The starting design is an antibody Fv with no reliably modelled position on its target, a predicted redox protein from Bacillota (possibly a single domain of it). All structures and binding outcomes here come from computer prediction, and none was measured in an experiment.

Target sequence: MDKTVDARGLLCPEPVLLTKKAIEKEKGGTIRVLVDNNAARENVTRLAKSLGWNITITTREDEYEIVLTK

Starting design: VH: QVQLVESGGGVVRPGRSLRLSCAASGFTFSSSYMNWVRQAPGKGLEWVAYISSRRGKKYYRDSVKGRFTISRDDSKNTLYLQMNSLRTEDTAVYYCARSEPLETESGNVTYAMGVWGLGTTVTVSS VL: DIVMTQSPLSLSVTPGEPASISCRSSQSLLDSLGNNFLDWYLQKPGHSPQLLIYLVSNRFSGVPDRFSGSGSGTEYTLKISRVEAEDVGVYYCMQTLHPPYTFGQGTKLEIK

Predicted structure:
Amino acid sequence: MDKTVDARGLLCPEPVLLTKKAIEKEKGGTIRVLVDNNAARENVTRLAKSLGWNITITTREDEYEIVLTK
Amino acid sequence: QVQLVESGGGVVRPGRSLRLSCAASGFTFSSSYMNWVRQAPGKGLEWVAYISSRRGKKYYRDSVKGRFTISRDDSKNTLYLQMNSLRTEDTAVYYCARSEPLETESGNVTYAMGVWGLGTTVTVSS
Amino acid sequence: DIVMTQSPLSLSVTPGEPASISCRSSQSLLDSLGNNFLDWYLQKPGHSPQLLIYLVSNRFSGVPDRFSGSGSGTEYTLKISRVEAEDVGVYYCMQTLHPPYTFGQGTKLEIK
């Protein structure tokens, strides 16, 4: 089941908080997280890896799409 | 040299409008998150609003929602605060500030307001 | 809104002696990665605020090592190991966990 977390325009730690909520709700499947700064990309990646998710990142201009799969 | 310079403050009556400007130099403005912080005479600091990079998503403290609009013009490296329906409670020095990306000792990255302007004074009185 | 409460609101210190300022938040500032979103600012008389410490204990560029921060959850402390005349001003803690971001009331530091 796909879920998108749009955290663009948010600074630390809001992207991580929203991503964690989505992970807890979905338990598995595919979660797409949108962020627009490097700190959010790095921190969301750290969170997701620590919770056992696989991560694929697509960069478009200065935005990142972080696809989490489990 | 990184620099922020505010302008546009003044003395106005309640119910009137002012637009503040903040001219930026020495960094890539278009990729920066920008803030307004105010300080009433003899009082503490109060965060007002921020605007995100590029897409211009905006966040406000409740007391100014619907009256104040934060905006940016990346071609002019300028941050704005449009203040409508001014009240005496809005009397303050208004600072612009840049949220800077900062690394911790553990390698995490965060943001904090590392660059501040000199402030511009807004006085709302009858 | 997260309420930030500082104590004391004012202190007067003999040069060379230590100073300690407390900041309490109405809810935990801890995130899922183990960071506590608490920053410290100083406003010297007649100047704009300046960042001192971010994420509890990390000194901003140019800040002397006599400034240190500690704490977690809802309780945080800023310490100055040996106060100097240039340290006078008003110190603010600030939470950046959730908008609206909020400051403490400020603590005015004076020299005896």

HC and LC mark the antibody's heavy and light chains, each numbered sequentially. Every variant is built on, and compared with, the incumbent, the best design so far.

Q: What happens when LC Leu33, in CDR-L1 and with no dependable contacts, becomes Phe?

A: Predicted binding is weaker. The larger, aromatic side chain leaves the antibody's placement uncertain, so contacts cannot explain the loss.

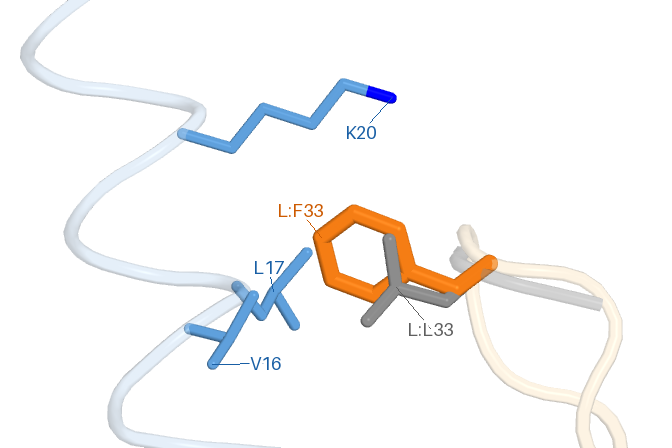
LC Leu33 to Phe, with the old binder overlaid on the new pose, shows the old side chain in gray, the new in orange, and target Val16, Leu17 and Lys20 in blue. Only one of the repeated predictions is pictured each time, with dashes for its possible hydrogen bonds; the text follows the consensus of the predictions, so the two can differ.

Q: HC Ser52, in CDR-H2, also lacks a clear partner. How does His fare there?

A: Computed binding goes down. An imidazole ring replaces a small hydroxyl group, and no trustworthy interface emerges.

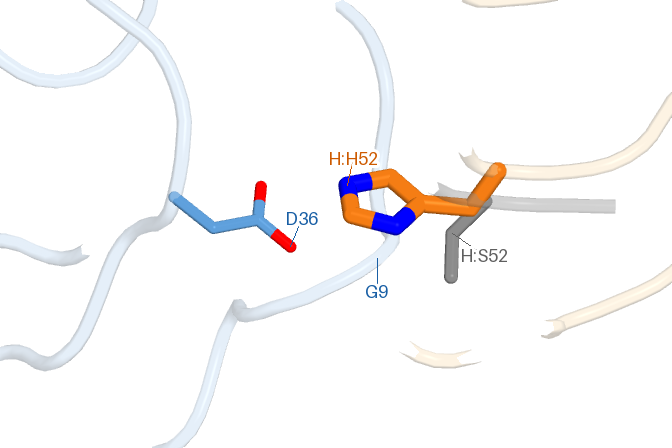
HC Ser52 to His is shown with target Gly9 and Asp36.

Q: What about HC Tyr33 to Phe in CDR-H1 plus HC Tyr111 to Phe in CDR-H3, both with uncertain contacts?

A: The pair is expected to hurt. Both rings lose their hydroxyls, but with the pose unresolved, no particular hydrogen bond can be blamed.

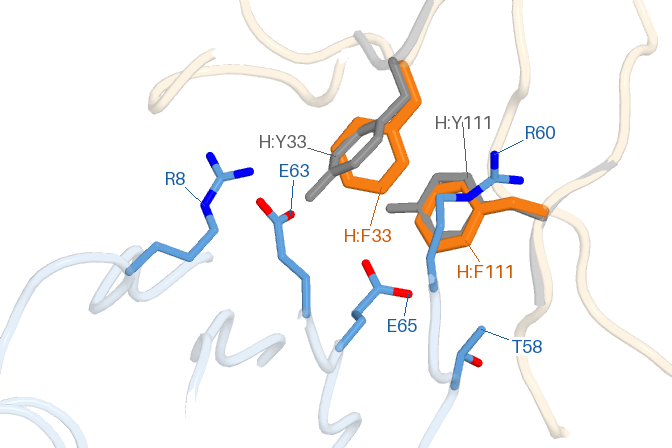
HC Tyr33 to Phe and HC Tyr111 to Phe appear with target Arg8, Thr58, Arg60, Glu63 and Glu65, the old binder overlaid on the new pose.

Q: Suppose HC Tyr50, in CDR-H2, becomes Phe and HC Tyr111 becomes Leu, neither having a defined partner. What follows?

A: A predicted loss. The variant sheds hydroxyls and an aromatic ring, and its docking remains doubtful.

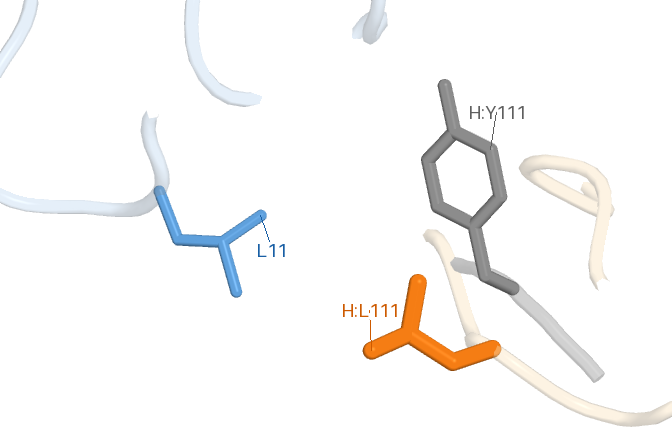
HC Tyr111 to Leu appears with target Leu11, the old binder overlaid on the new pose.

Q: How do HC Arg55 to Gly in CDR-H2 and LC Leu29 to Ser in CDR-L1 fare, again without known contacts?

A: Together they are predicted to be damaging. A positive charge and a hydrophobic side chain go, with no settled pose to show which matters.

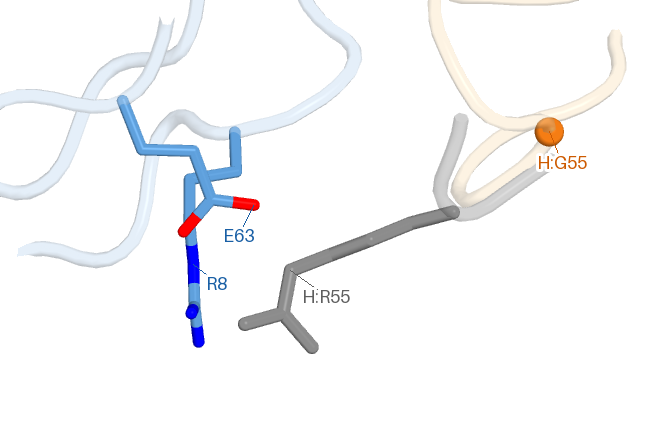
HC Arg55 to Gly is drawn with target Arg8 and Glu63.

Q: What if LC Leu33 to Phe accompanies LC Tyr101 to Val, in CDR-L3, where contacts are equally undefined?

A: Predicted binding weakens, and placement stays ambiguous. The starting design remains the incumbent.

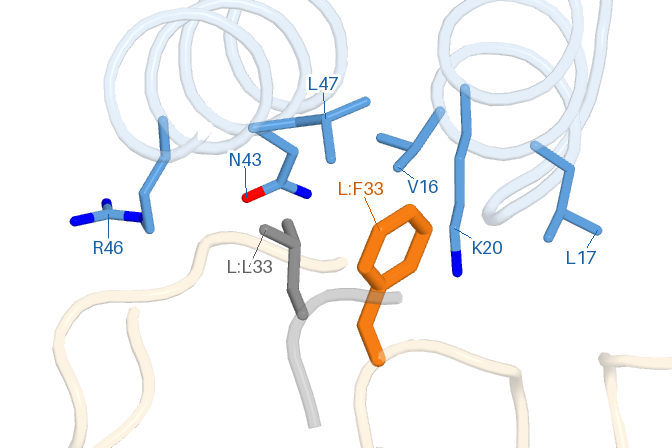
LC Leu33 to Phe is shown with target Val16, Leu17, Lys20, Asn43, Arg46 and Leu47.

Q: HC Val109, in CDR-H3, and LC Leu97, in CDR-L3, have no assignable partners. What if both become Phe?

A: Computed binding goes up, and both mutations are kept. The antibody now has a credible pose. HC Phe109 rests against target Ala39 and Glu42, with a backbone hydrogen bond to target Asn43, while LC Phe97 lies against target Pro13 and Leu17. The broad rings may cover these helical surfaces better than branched side chains, though neither mutation can be credited alone.

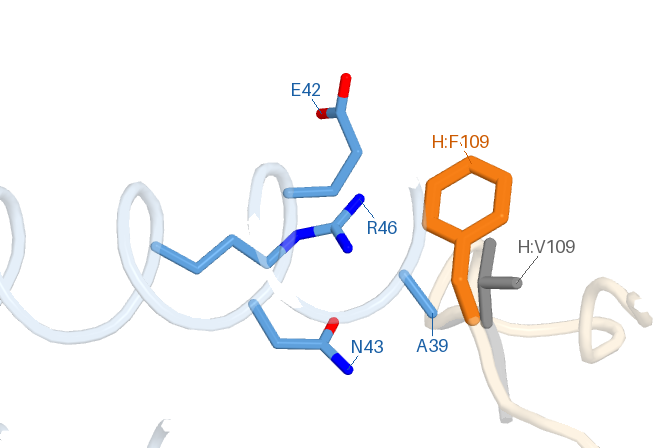
HC Val109 to Phe appears with target Ala39, Glu42, Asn43 and Arg46.

Q: HC Pro101, in CDR-H3, makes no consistent contact with the target. What does Glu do there?

A: It is predicted to be advantageous and joins the incumbent. HC Glu101 leans on target Asn38 and hydrogen bonds to it. Glutamate probably supplies the reach and polar group that proline lacks, and removing proline may also free the loop's backbone.

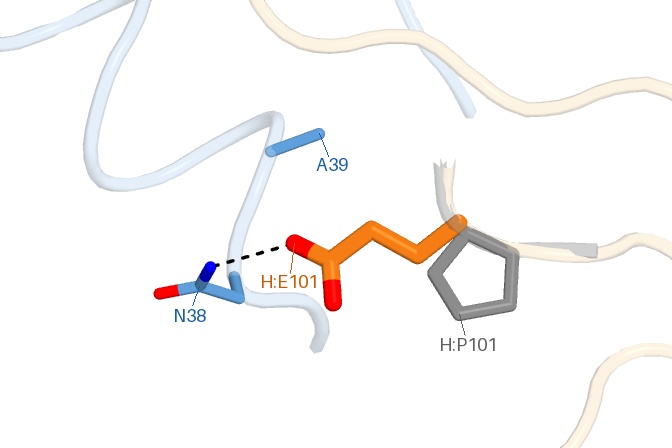
HC Pro101 to Glu is drawn with target Asn38 and Ala39.

Q: HC Lys58, in CDR-H2, has no lasting target contact, whereas LC His98, in CDR-L3, touches and hydrogen bonds to target Glu14. What if both become Gln?

A: The pair is predicted to be tolerated, with binding about unchanged, so the incumbent stays. Neither glutamine engages the target steadily, suggesting that the bond to target Glu14 is dispensable.

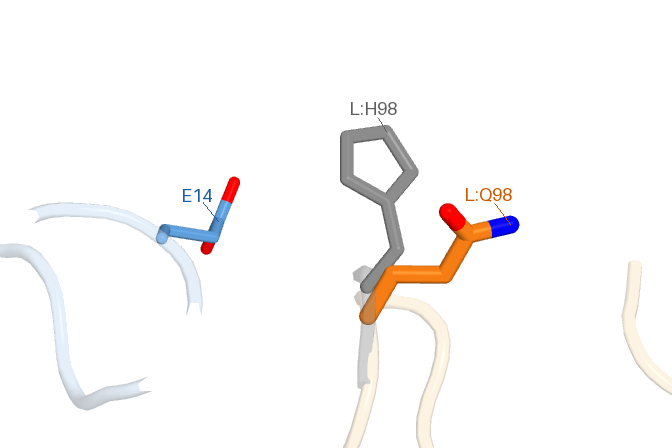
LC His98 to Gln is shown with target Glu14.

Q: HC Tyr33 nestles against target Gly9, Leu10, Leu11 and Asp36, hydrogen bonding to that aspartate and the backbone of target Gly9 and Leu10. HC Arg55 forms a salt bridge with target Glu63 and lies against the like-charged target Arg8. What comes of HC Tyr33 to His with HC Arg55 to Asn?

A: A large predicted loss, and the pose becomes unreliable. Histidine may be too short to reproduce tyrosine's bonds, and neutral asparagine cannot form a salt bridge. Their shares cannot be separated.

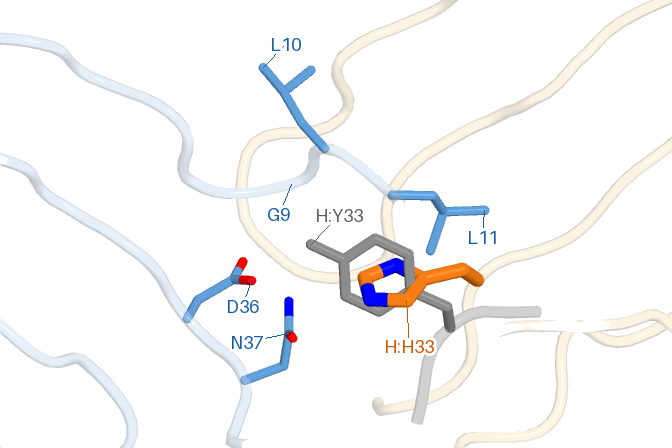
HC Tyr33 to His appears with target Gly9, Leu10, Leu11, Asp36 and Asn37.

Q: LC Phe97 sits against target Pro13 in the incumbent. How does Thr compare?

A: Predicted binding is weaker. Threonine only grazes target Pro13 and Glu14, and neighbouring LC His98 loses its hydrogen bond to that glutamate. Since that bond seemed dispensable earlier, the likelier cause is losing the aromatic face that covered the proline ring.

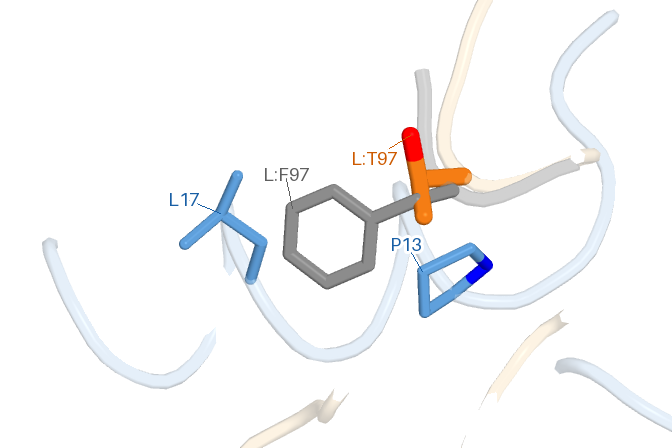
LC Phe97 to Thr is drawn with target Pro13 and Leu17.

Q: HC Tyr50 hydrogen bonds to the backbone of target Gly9. What if it becomes Thr?

A: Computed binding falls sharply. HC Thr50 touches target Leu11 instead, and contacts shift around it. HC Lys57 meets target Leu10, while HC Tyr59 and HC Glu101 bond to the backbone of target Gly9 and Ala39, respectively. However, HC Tyr33 loses its packing against target Asp36, HC Arg55 its packing against target Glu63, and HC Lys57 its bond to the backbone of target Arg8. Tyrosine's long reach probably holds this target loop in register, and the new contacts do not compensate.

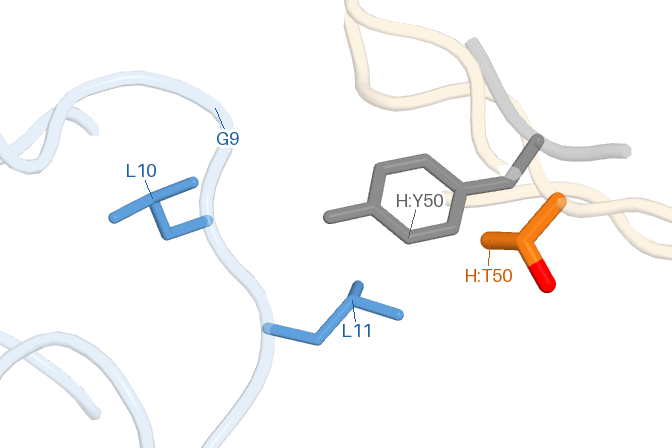
HC Tyr50 to Thr is shown with target Gly9, Leu10 and Leu11.

Q: HC Tyr111 covers target Leu11, Asn37 and Ala39, and LC Asp31, in CDR-L1, touches target Pro13. How does HC Tyr111 to Thr with LC Asp31 to Leu fare?

A: The combination is expected to hurt. HC Thr111 retains only target Leu11. LC Leu31 moves onto target Val16 and Leu17, while LC Leu33 loses target Val16 and Asn43. Elsewhere, HC Tyr50 gains contact with target Leu11, HC Glu101 bonds to the backbone of target Asn38, and HC Ser106 makes a backbone hydrogen bond to target Arg46. Reduced aromatic coverage or crowding between the LC leucines could outweigh these additions.

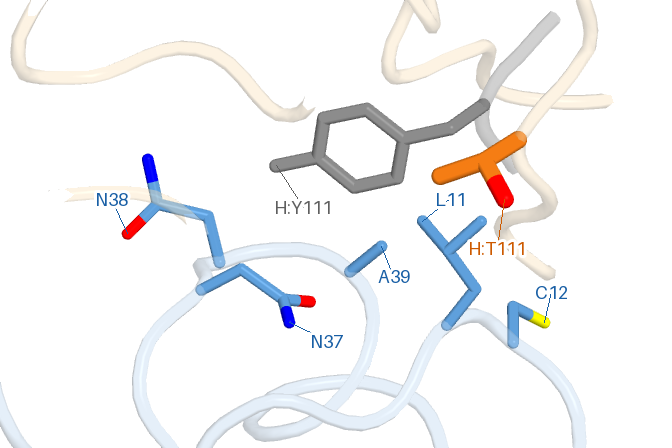
HC Tyr111 to Thr appears with target Leu11, Cys12, Asn37, Asn38 and Ala39.

Q: HC Arg55 pairs with target Glu63 beside target Arg8, and LC Leu33 fits against target Val16, Asn43 and Leu47. What about HC Arg55 to Glu with LC Leu33 to Trp?

A: This variant is predicted to be severely damaging, and no dependable pose survives. The reversed charge may repel target Glu63, and tryptophan may be too bulky for the helical surface that leucine occupies. Either or both could be responsible.

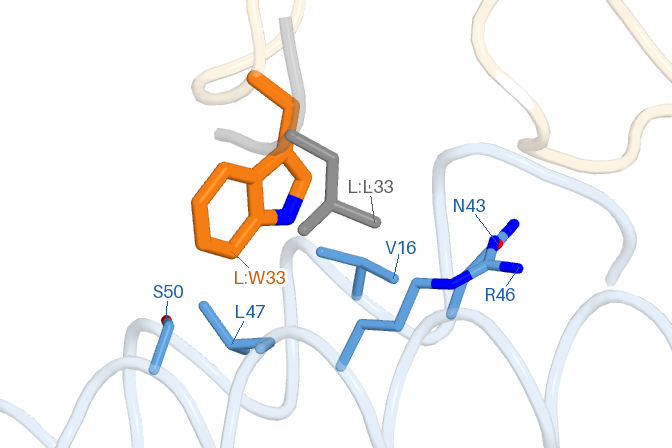
LC Leu33 to Trp is drawn with target Val16, Asn43, Arg46, Leu47 and Ser50.

Q: What if HC Arg55 alone, touching target Arg8 and Glu63, becomes Tyr?

A: Computed binding goes down. HC Tyr55 still lies against target Arg8, but the salt bridge and packing with target Glu63 vanish. That pairing apparently outweighs the repulsion between the arginines, which fits the predicted losses in the variants carrying Gly, Asn or Glu here.

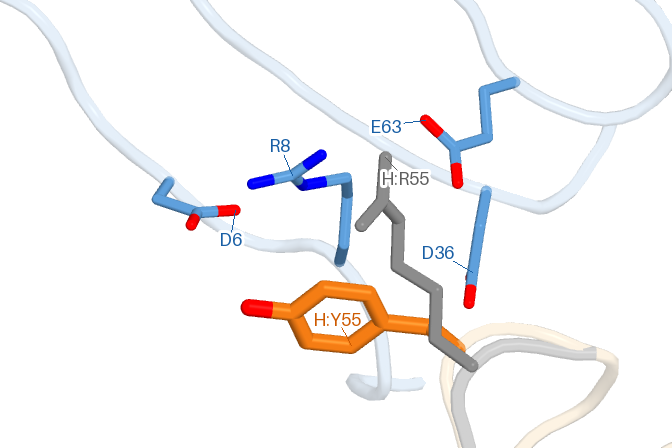
HC Arg55 to Tyr is shown with target Asp6, Arg8, Asp36 and Glu63.

Q: HC Ser99, in CDR-H3, just brushes target Leu11, and LC Phe37, in CDR-L1, rests on target Cys12 and Pro13. What follows HC Ser99 to Asp with LC Phe37 to Tyr?

A: Predicted binding is stronger, and both mutations are kept. Their own contacts are unchanged, so these do not explain the gain. Elsewhere, HC Ser31 gains a hydrogen bond to target Asp62, HC Tyr111 gains one to the backbone of target Asn38, and the backbone bond of HC Phe109 moves from target Asn43 to Glu42. The new polar groups may subtly reposition the loops, though their separate roles are unknown.

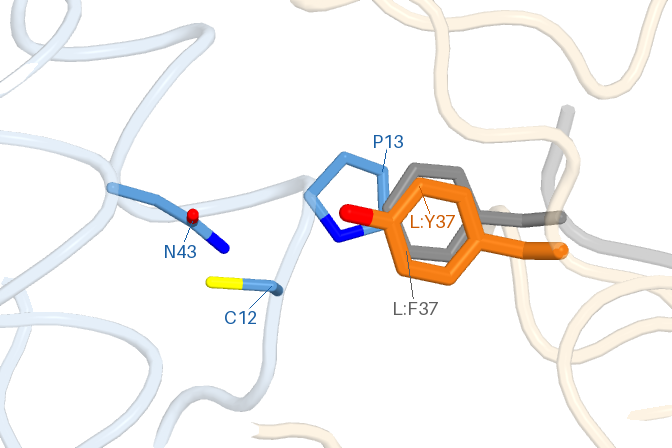
LC Phe37 to Tyr appears with target Cys12, Pro13 and Asn43.

The best design overall carries HC Ser99 to Asp, HC Pro101 to Glu, HC Val109 to Phe, LC Phe37 to Tyr and LC Leu97 to Phe. Its interface is confidently modelled, and its predicted binding is far stronger than the starting design's.

Final design: VH: QVQLVESGGGVVRPGRSLRLSCAASGFTFSSSYMNWVRQAPGKGLEWVAYISSRRGKKYYRDSVKGRFTISRDDSKNTLYLQMNSLRTEDTAVYYCARDEELETESGNFTYAMGVWGLGTTVTVSS VL: DIVMTQSPLSLSVTPGEPASISCRSSQSLLDSLGNNYLDWYLQKPGHSPQLLIYLVSNRFSGVPDRFSGSGSGTEYTLKISRVEAEDVGVYYCMQTFHPPYTFGQGTKLEIK

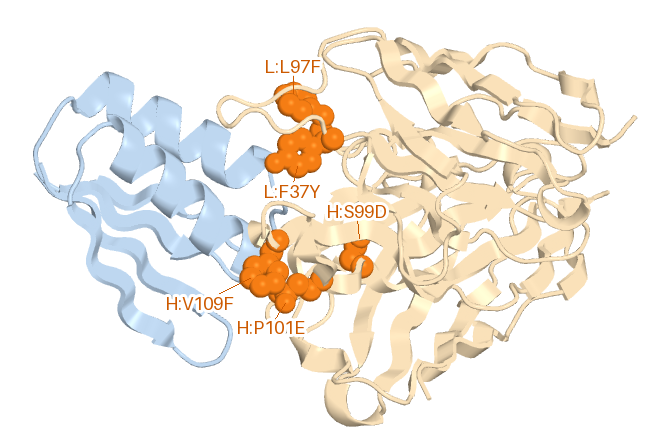
The whole complex shows the target in pale blue, the binder in pale orange, and side chains that differ from the start as orange spheres.

Against this target, the predictions favor tyrosines that combine reach with hydrogen bonding: HC Tyr33 and HC Tyr50 at the loop around target Gly9, and HC Tyr111 spanning target Leu11, Asn37 and Ala39. They also favor aromatic rings on the helices, with HC Phe109 over target Ala39 and Glu42, and LC Phe97 and LC Tyr37 (introduced alongside HC Asp99) at target Pro13. The preferred polar partners are HC Glu101 for target Asn38 and positively charged HC Arg55 for target Glu63. Nearby, HC Arg54 and HC Lys57 form modelled salt bridges with target Asp62 and Asp6, respectively, though neither was varied.

The predictions argue against shrinking the interface aromatics, removing the positive charge of HC Arg55, or replacing LC Leu33 with a bulky ring. Fresh contacts elsewhere should not be expected to make up for losing a well-placed anchor.